Nanobody design against arsenate reductase

Target, arsenate reductase from Alphaproteobacteria: MDNIKIYHNPKCSKSREALKLLNNKGLTIDIVLYMVNRLTYNDLKLILNKLNITPNELIRKNEKKYKELISIKNNPTDDDLINFMIDHPNLIQRPIVEIDGKIVVARPPEKILDLIKSNMSP

Starting nanobody, numbered sequentially rather than by an antibody scheme: QVQLVESGGGPVEAGGSLRLSCAASGRTSSTFAMAWFRQAPGKEREFLSVLLWDLNFTSIADSVKGRFTMSRDPAKITVYLQMNGLKPEDTAVYYCAAGKLSPRIRYSTESFYGDWGQGTQVTVSS

This is the structural model for those sequences.
Amino acid sequence: MDNIKIYHNPKCSKSREALKLLNNKGLTIDIVLYMVNRLTYNDLKLILNKLNITPNELIRKNEKKYKELISIKNNPTDDDLINFMIDHPNLIQRPIVEIDGKIVVARPPEKILDLIKSNMSP
Amino acid sequence: QVQLVESGGGPVEAGGSLRLSCAASGRTSSTFAMAWFRQAPGKEREFLSVLLWDLNFTSIADSVKGRFTMSRDPAKITVYLQMNGLKPEDTAVYYCAAGKLSPRIRYSTESFYGDWGQGTQVTVSS
């Protein structure tokens, strides 16, 4: 297991739990602090493609900021949703964990265990 | 520029213990990560441990887990490496490294760290 990446929000308990789980397994982790420096449009397109989901499936709809944005621009396009997540990174579902090209939104964090098992099998 | 000074190395008998220190000085306000690496004779430099200050995150390489622990001084930019149960295989030059905050933290990779100490020799005799 050589390419382990977490898109990490230190203020999110599920994100901290995921990082701790990876670390306790003795895994060396590439940590992406997407709240410190915003993801690009191309970064998000790549994440969405690897997850095989739409922007509508990745964006957090229960957030007050999301409800404000759609009240201003109702019926947003996929590109609009991606730009919402660039401008407001707290709208991105987290944590996102990638191991050797396989990627998951780790909610619950225990989904990481399945990802680890599938990469440890020859 | 951050200056790093390692200390606490030296000769030790197998089974013994040493505590290495690394004191940072200069423009330390930008220091986000401090790490220990080592280089045994004829080998490449090996990641041992890291502390990420603002994340309250510490990681120890599997090869030394259970024997080595990393800690920090709460009052200053100083980190320690406590090495217990030392073996002849632990004979190496031990380096302290410091890295700045980055959106991408590859803490086990040498290139992540912009500042390095001169190293301190640890020699474990049988």

All structures and effects on binding described here are computational predictions, not measurements.

1. With serine in place of Thr58 in CDR2 and valine in place of Ser102 in CDR3, the nanobody ranks about the same as the starting design. Residue 58 hydrogen-bonds to target Asn23 through its backbone, which serine does too. Residue 102 only grazes target Leu33 before and after. Binder Leu55 gains a contact with that leucine, to no evident benefit, and the starting design remains the running best.

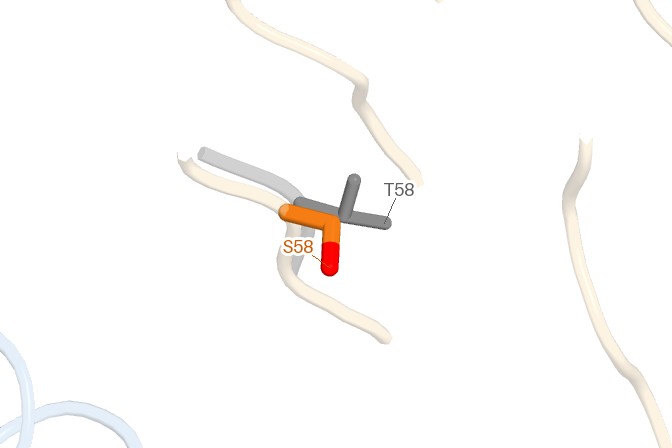
Serine in place of Thr58, with the old side chain gray and the new one orange; target residues are blue in close-ups, though none is near enough to appear here. These views use one predicted model apiece and draw its polar contacts as dashes; some don't hold up in repeat predictions, and the text doesn't count them.

2. Threonine in place of Ser59, together with tryptophan in place of Ile105, ranks far worse. In the running best, Ser59 hydrogen-bonds to target Asn23, while Ile105 pairs backbone to backbone with target Ile31 and rests against target Ile31 and Leu33. The variant cannot be placed reliably on the target. A bulky indole may keep CDR3 from lying along this strand, but the extra methyl group at 59 could also contribute.

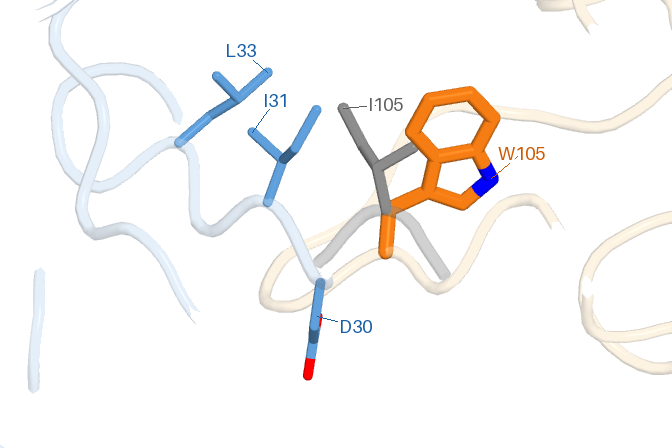
Tryptophan in place of Ile105, overlaid on the earlier design's pose, with target Asp30, Ile31 and Leu33.

3. The variant with arginine in place of Tyr107 is predicted to bind far more weakly. This CDR3 tyrosine lies against target Thr28, Ile29 and Ile31 and hydrogen-bonds to the backbone of Ile29. With arginine, no trustworthy binding arrangement emerges. Arginine can donate hydrogen bonds, but its flexible, charged side chain is probably a poor substitute for an aromatic ring on this largely nonpolar patch.

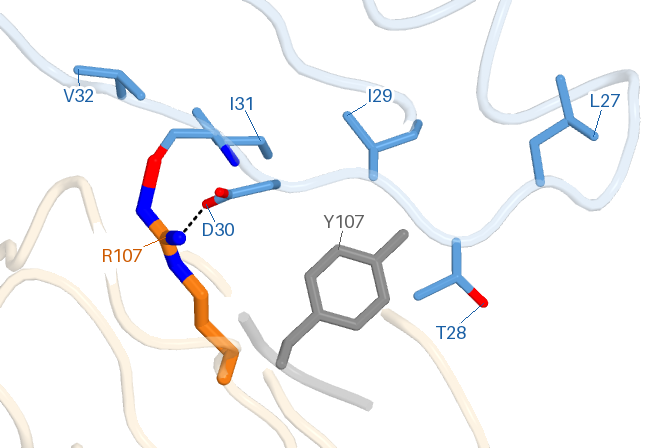
Arginine in place of Tyr107, beside the target stretch from Leu27 to Val32.

4. Asparagine in place of Tyr107 ranks far worse than the running best, still the starting design. The position of the nanobody again becomes uncertain. A short amide presumably cannot cover target Ile29 and Ile31 while reaching the backbone as tyrosine does. Since both a long and a short polar side chain fail here, hydrogen-bonding ability alone seems insufficient.

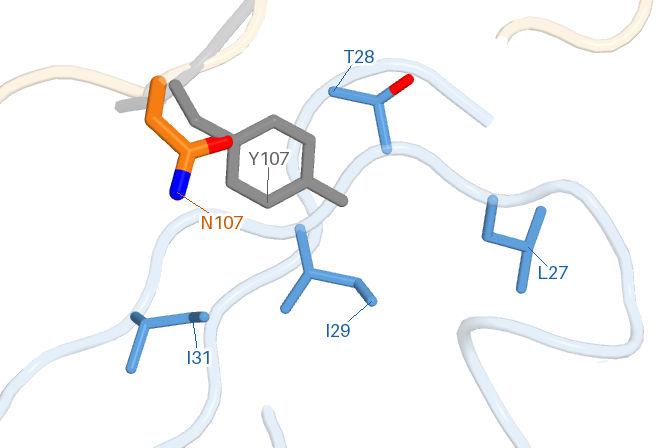
Asparagine in place of Tyr107, overlaid on the earlier design's pose, with target Leu27, Thr28, Ile29 and Ile31.

5. Arginine in place of Thr109 outperforms the running best in silico and is carried forward. Neither residue at this CDR3 position makes a consistent contact with the target. Elsewhere, Lys65 of the nanobody framework gains a hydrogen bond to the backbone of target Asn24. The edit may act indirectly, by adjusting the loop or the way the nanobody sits, but the contacts do not establish how.

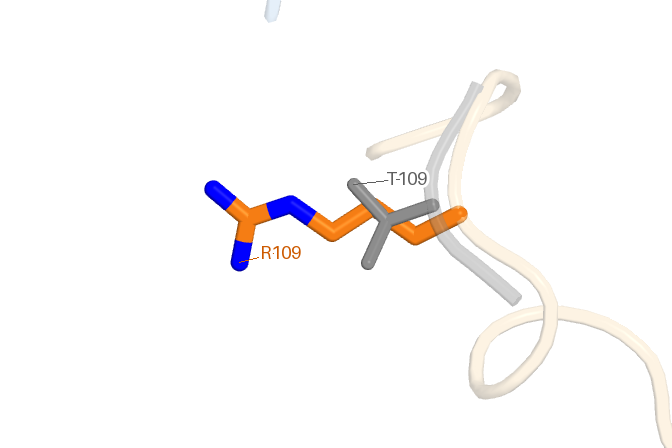
Arginine in place of Thr109, with no target residue close enough to draw.

6. A variant combining glycine in place of Asn56, methionine in place of Leu101, tyrosine in place of Arg104 and threonine in place of Arg109 ranks worse. Tyr104 still touches target Asp30 and Val32, but trades the salt bridge to Asp30 for a hydrogen bond and removes a positive charge near target Lys5. Residue 101 still only brushes target Leu33, and residues 56 and 109 have no stable partner. Undoing the helpful Arg109 edit could account for the decline, so it cannot be pinned on the lost salt bridge.

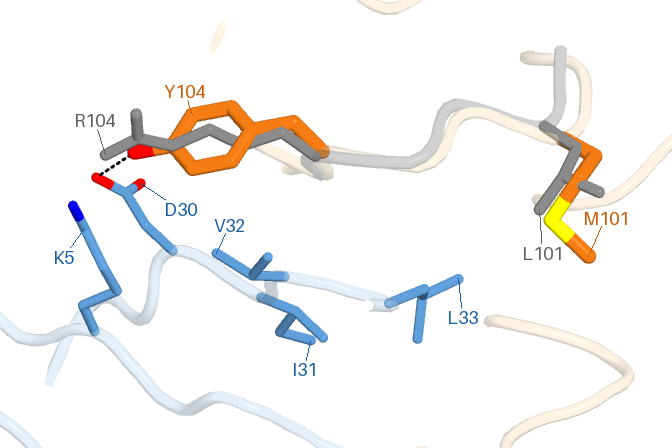
Tyrosine in place of Arg104 and methionine in place of Leu101, with target Lys5 and Asp30 through Leu33.

7. With isoleucine in place of Thr58 and glycine in place of Pro103, the nanobody is predicted to bind more tightly, and both edits join the running best. The backbone hydrogen bonds persist, from residue 58 to target Asn23 and from residue 103 to target Leu33, while the proline's contact with target Asn37 disappears. Glycine may let the loop settle more easily against the target, or isoleucine may favor an extended CDR2 backbone. This variant cannot separate the two.

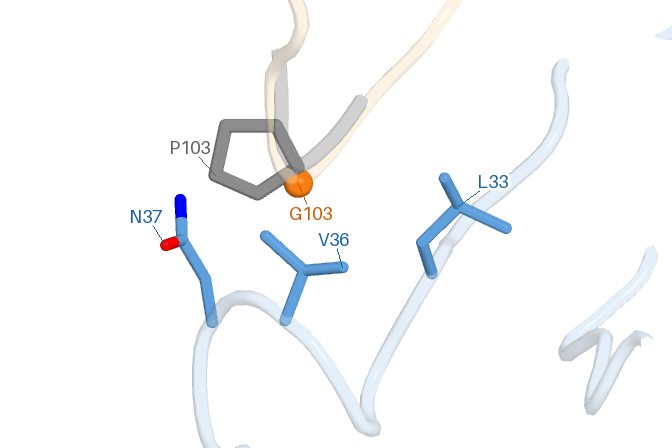
Glycine in place of Pro103, near target Leu33, Val36 and Asn37.

8. Asparagine in place of Leu55 underperforms in silico. The CDR2 leucine sits against target Pro10, whereas asparagine makes no lasting contact with the target. A proline ring offers a small hydrocarbon surface with little for an amide to hydrogen-bond to, which suggests that a nonpolar side chain suits this position better. Leu55 stays.

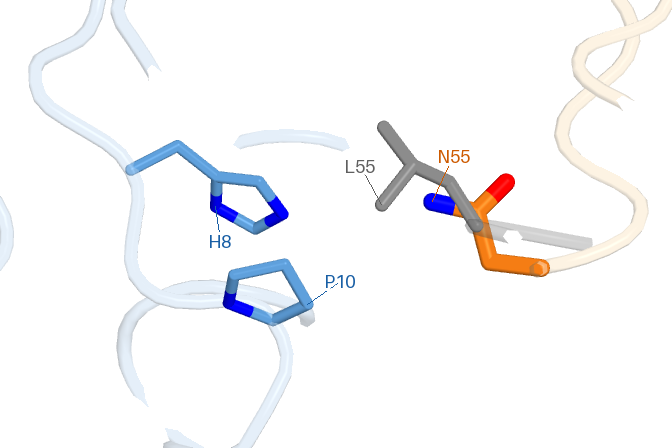
Asparagine in place of Leu55, with target His8 and Pro10.

9. Isoleucine in place of Leu55, methionine in place of Phe57, proline in place of Gly103 and phenylalanine in place of Ser108 together rank far worse. The contacts do not explain the drop. Ile55 still meets target Pro10, and Met57 still meets target Leu19 and Asn23. Pro103 keeps the backbone bond and adds contacts with target Val36 and Asn37, while Phe108 spreads across target Thr28, Ile29 and Asp30. A stiffer loop or the missing ring at 57 might be costly, but no edit is isolated. Touching more of the target does not guarantee a better prediction.

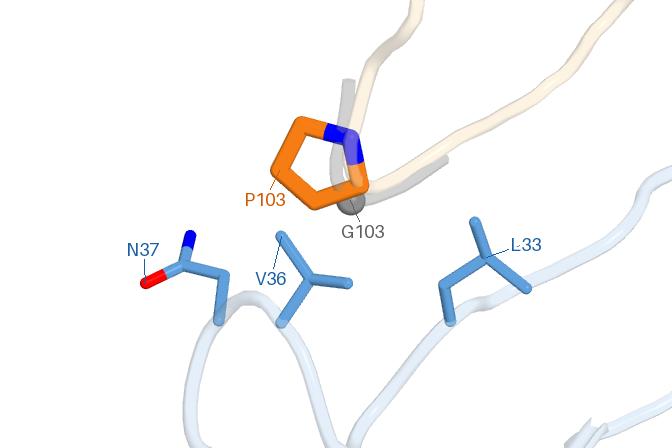
Proline in place of Gly103, near target Leu33, Val36 and Asn37.

10. Alanine in place of Ser108 leaves the ranking essentially unchanged, and the running best keeps its serine. Both small side chains make only glancing contact with target Thr28. The serine hydroxyl therefore appears to contribute little at this edge of the interface.

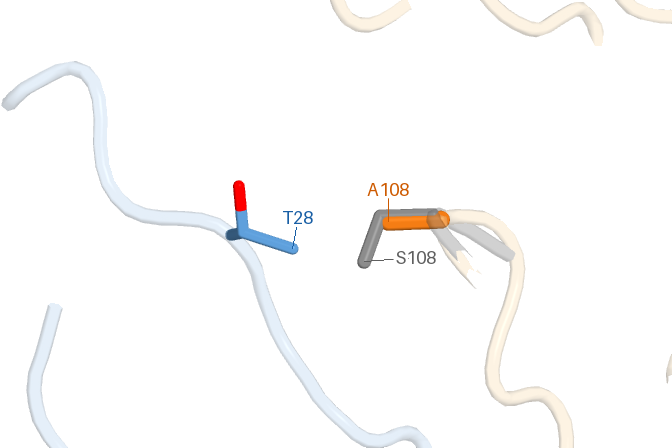
Alanine in place of Ser108, beside target Thr28.

11. The variant carrying lysine in place of Phe57, glutamate in place of Ile58, lysine in place of Arg104 and methionine in place of Ile105 is predicted to bind far more weakly. Its placement is too uncertain for new contacts to be read. In the running best, Phe57 covers Leu19 and Asn23 on the target helix, and the Ile58 backbone bonds to that asparagine. Binder Arg104 pairs with target Asp30, and Ile105 lies on target Ile31 and Leu33. Putting charge beside the helix leucine and a more flexible side chain on the strand could disturb both regions, though the share of each edit is unknown.

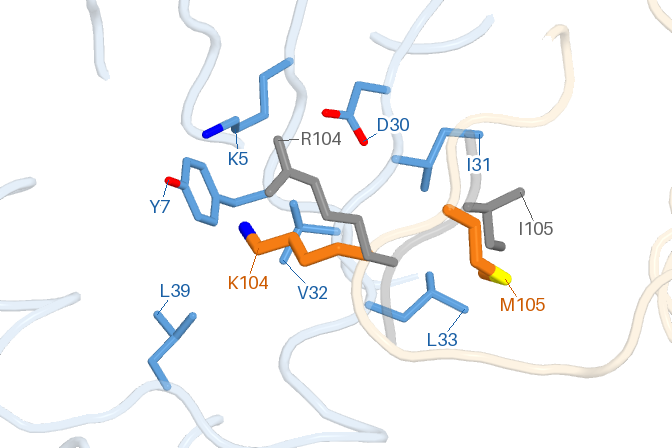
Methionine in place of Ile105 and lysine in place of Arg104, overlaid on the earlier design's pose, with target residues including Lys5 and Asp30 through Leu33.

12. Threonine in place of Ser102, paired with alanine in place of Ser108, ranks about level with the running best, and neither edit is kept. Residue 102 skims target Leu33 and Val36 with or without the added methyl group, and residue 108 remains at the fringe of target Thr28. Modest edits at these peripheral positions seem to matter little.

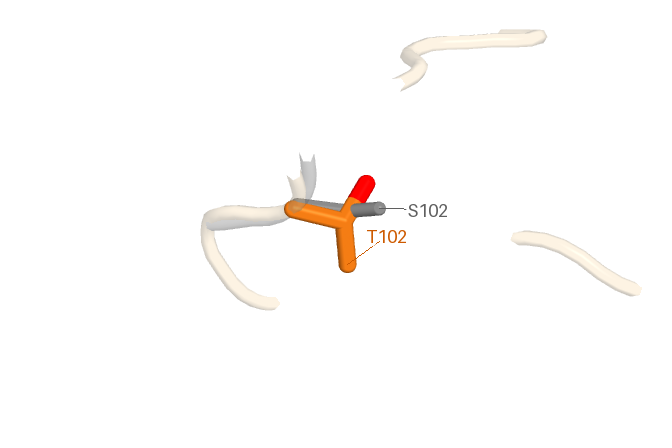
Threonine in place of Ser102, with no target residue close enough to draw.

13. With valine in place of Ile105 and isoleucine in place of Tyr107, the variant underperforms by a wide margin in silico. No dependable model of the complex results. The original residues both lie against target Ile31, and each hydrogen-bonds to the target backbone. Valine is a carbon smaller than isoleucine, and isoleucine lacks the ring and hydroxyl of tyrosine. Both replacements are nonpolar, so this pair of positions probably needs a particular shape and reach as well as hydrophobicity.

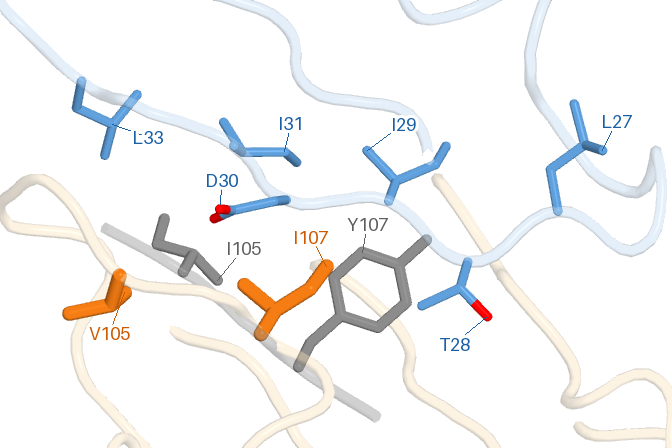
Valine in place of Ile105 and isoleucine in place of Tyr107, with target Leu27 through Ile31 and Leu33.

14. Isoleucine in place of Leu101 is predicted to bind about as tightly as the running best and is not adopted. Either isomer makes only light contact with target Leu33. Binder Leu55 loses its contact with target Pro10 at no clear cost, so losing that contact may not be the whole reason asparagine fares poorly at 55.

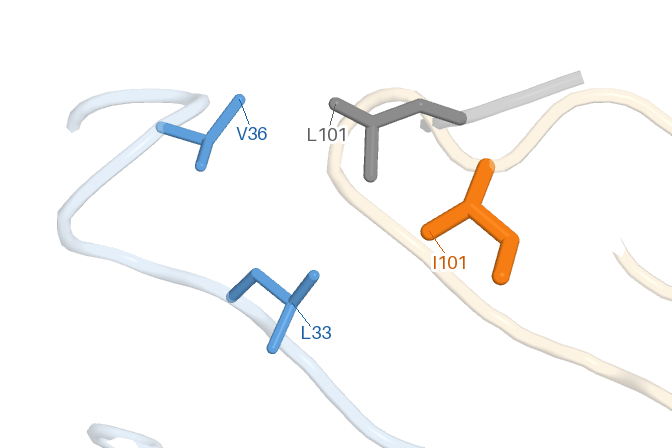
Isoleucine in place of Leu101, near target Leu33 and Val36.

15. Aspartate in place of Ser29 makes no appreciable difference to the ranking, and the running best stands. This CDR1 position has no persistent target contact with either side chain. The new negative charge presumably faces solvent, with nothing on the target near enough to attract or repel it strongly.

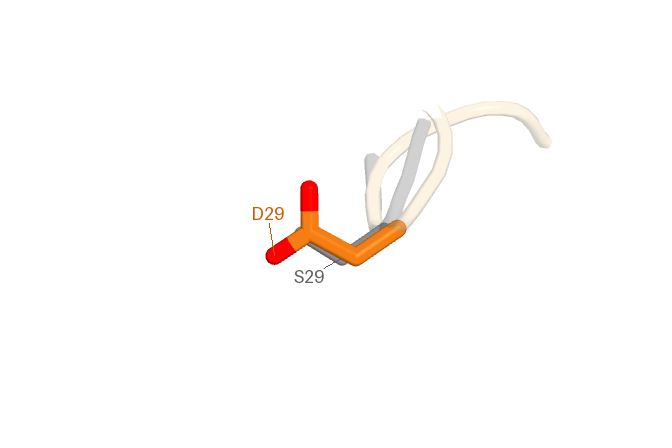
Aspartate in place of binder Ser29, with no target residue close enough to draw.

16. A variant with leucine in place of Phe32, isoleucine in place of Leu101, leucine in place of Arg104 and alanine in place of Ser108 ranks better and becomes the running best. Leu104 gives up the salt bridge to target Asp30 and only brushes target Ile31 and Val32, but it also removes a like charge near target Lys5. Residue 32 loses its faint contact with target Leu33, while residues 101 and 108 remain marginal. Those two edits are each neutral alone, which points toward position 32, position 104 or the combination. Relief of charge repulsion is plausible but unproven, since the Tyr104 variant also removes that charge and, with its other edits, ranks worse.

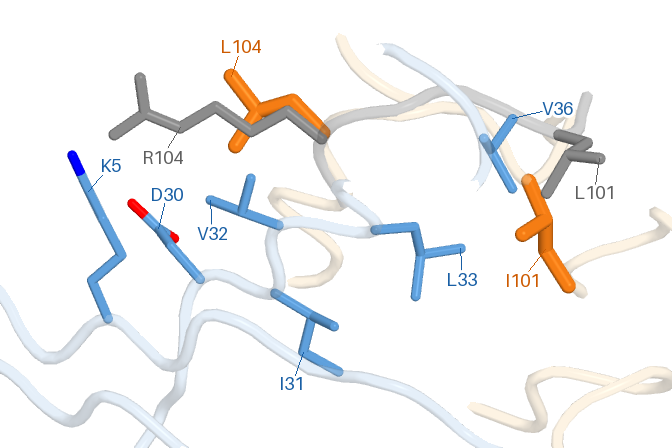
Leucine in place of Arg104 and isoleucine in place of Leu101, with target Lys5, Asp30 through Leu33, and Val36.

Variant 16 is the overall best. It ranks far better than the starting design, has a confidently predicted interface, and carries the new residues Leu32, Ile58, Ile101, Gly103, Leu104, Ala108 and Arg109.

Final sequence: QVQLVESGGGPVEAGGSLRLSCAASGRTSSTLAMAWFRQAPGKEREFLSVLLWDLNFISIADSVKGRFTMSRDPAKITVYLQMNGLKPEDTAVYYCAAGKISGLIRYARESFYGDWGQGTQVTVSS

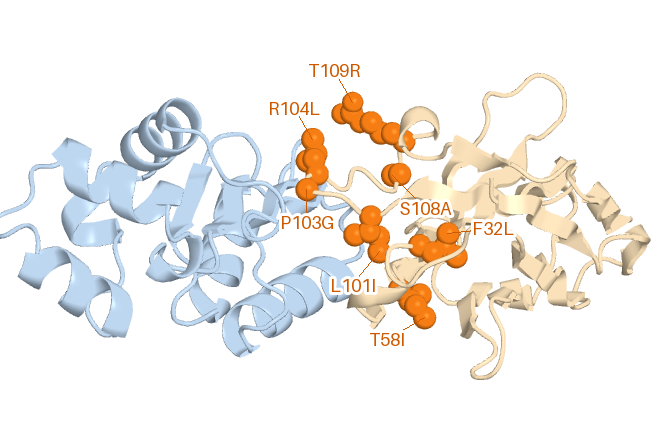
The final complex, with the target pale blue, the nanobody pale orange and the side chains that differ from the start as orange spheres.

The predictions favor a binder whose CDR3 runs along the target from Thr28 to Leu33, with the backbones of binder residues 103 and 105 bonded to target Leu33 and Ile31. Tyrosine at 107 has the most direct support, supplying both a ring for the nonpolar patch and a hydrogen bond to the target backbone. Isoleucine is favored at 105, although its replacements all come with other edits. Binder Arg106, never varied, forms the salt bridge to target Asp30, and a second arginine at 104 is dispensable. Glycine at 103 with isoleucine at 58 is favored as a pair, and arginine at 109 appears to help indirectly.

Outside CDR3, the best model has nonpolar Leu55 against target Pro10 and aromatic Phe57 against target Leu19 and Asn23. Binder Ser59 and the backbone of residue 58 hydrogen-bond to target Asn23, and framework Lys65 reaches the backbone of target Asn24.

The predictions argue against replacing Tyr107 or putting a small polar residue at 55 and, less directly, against reshaping residue 105 or removing the ring at 57. Modest edits at binder positions 29, 101, 102 and 108 are tolerated but offer little by themselves, and added contacts alone are no reason to expect tighter binding.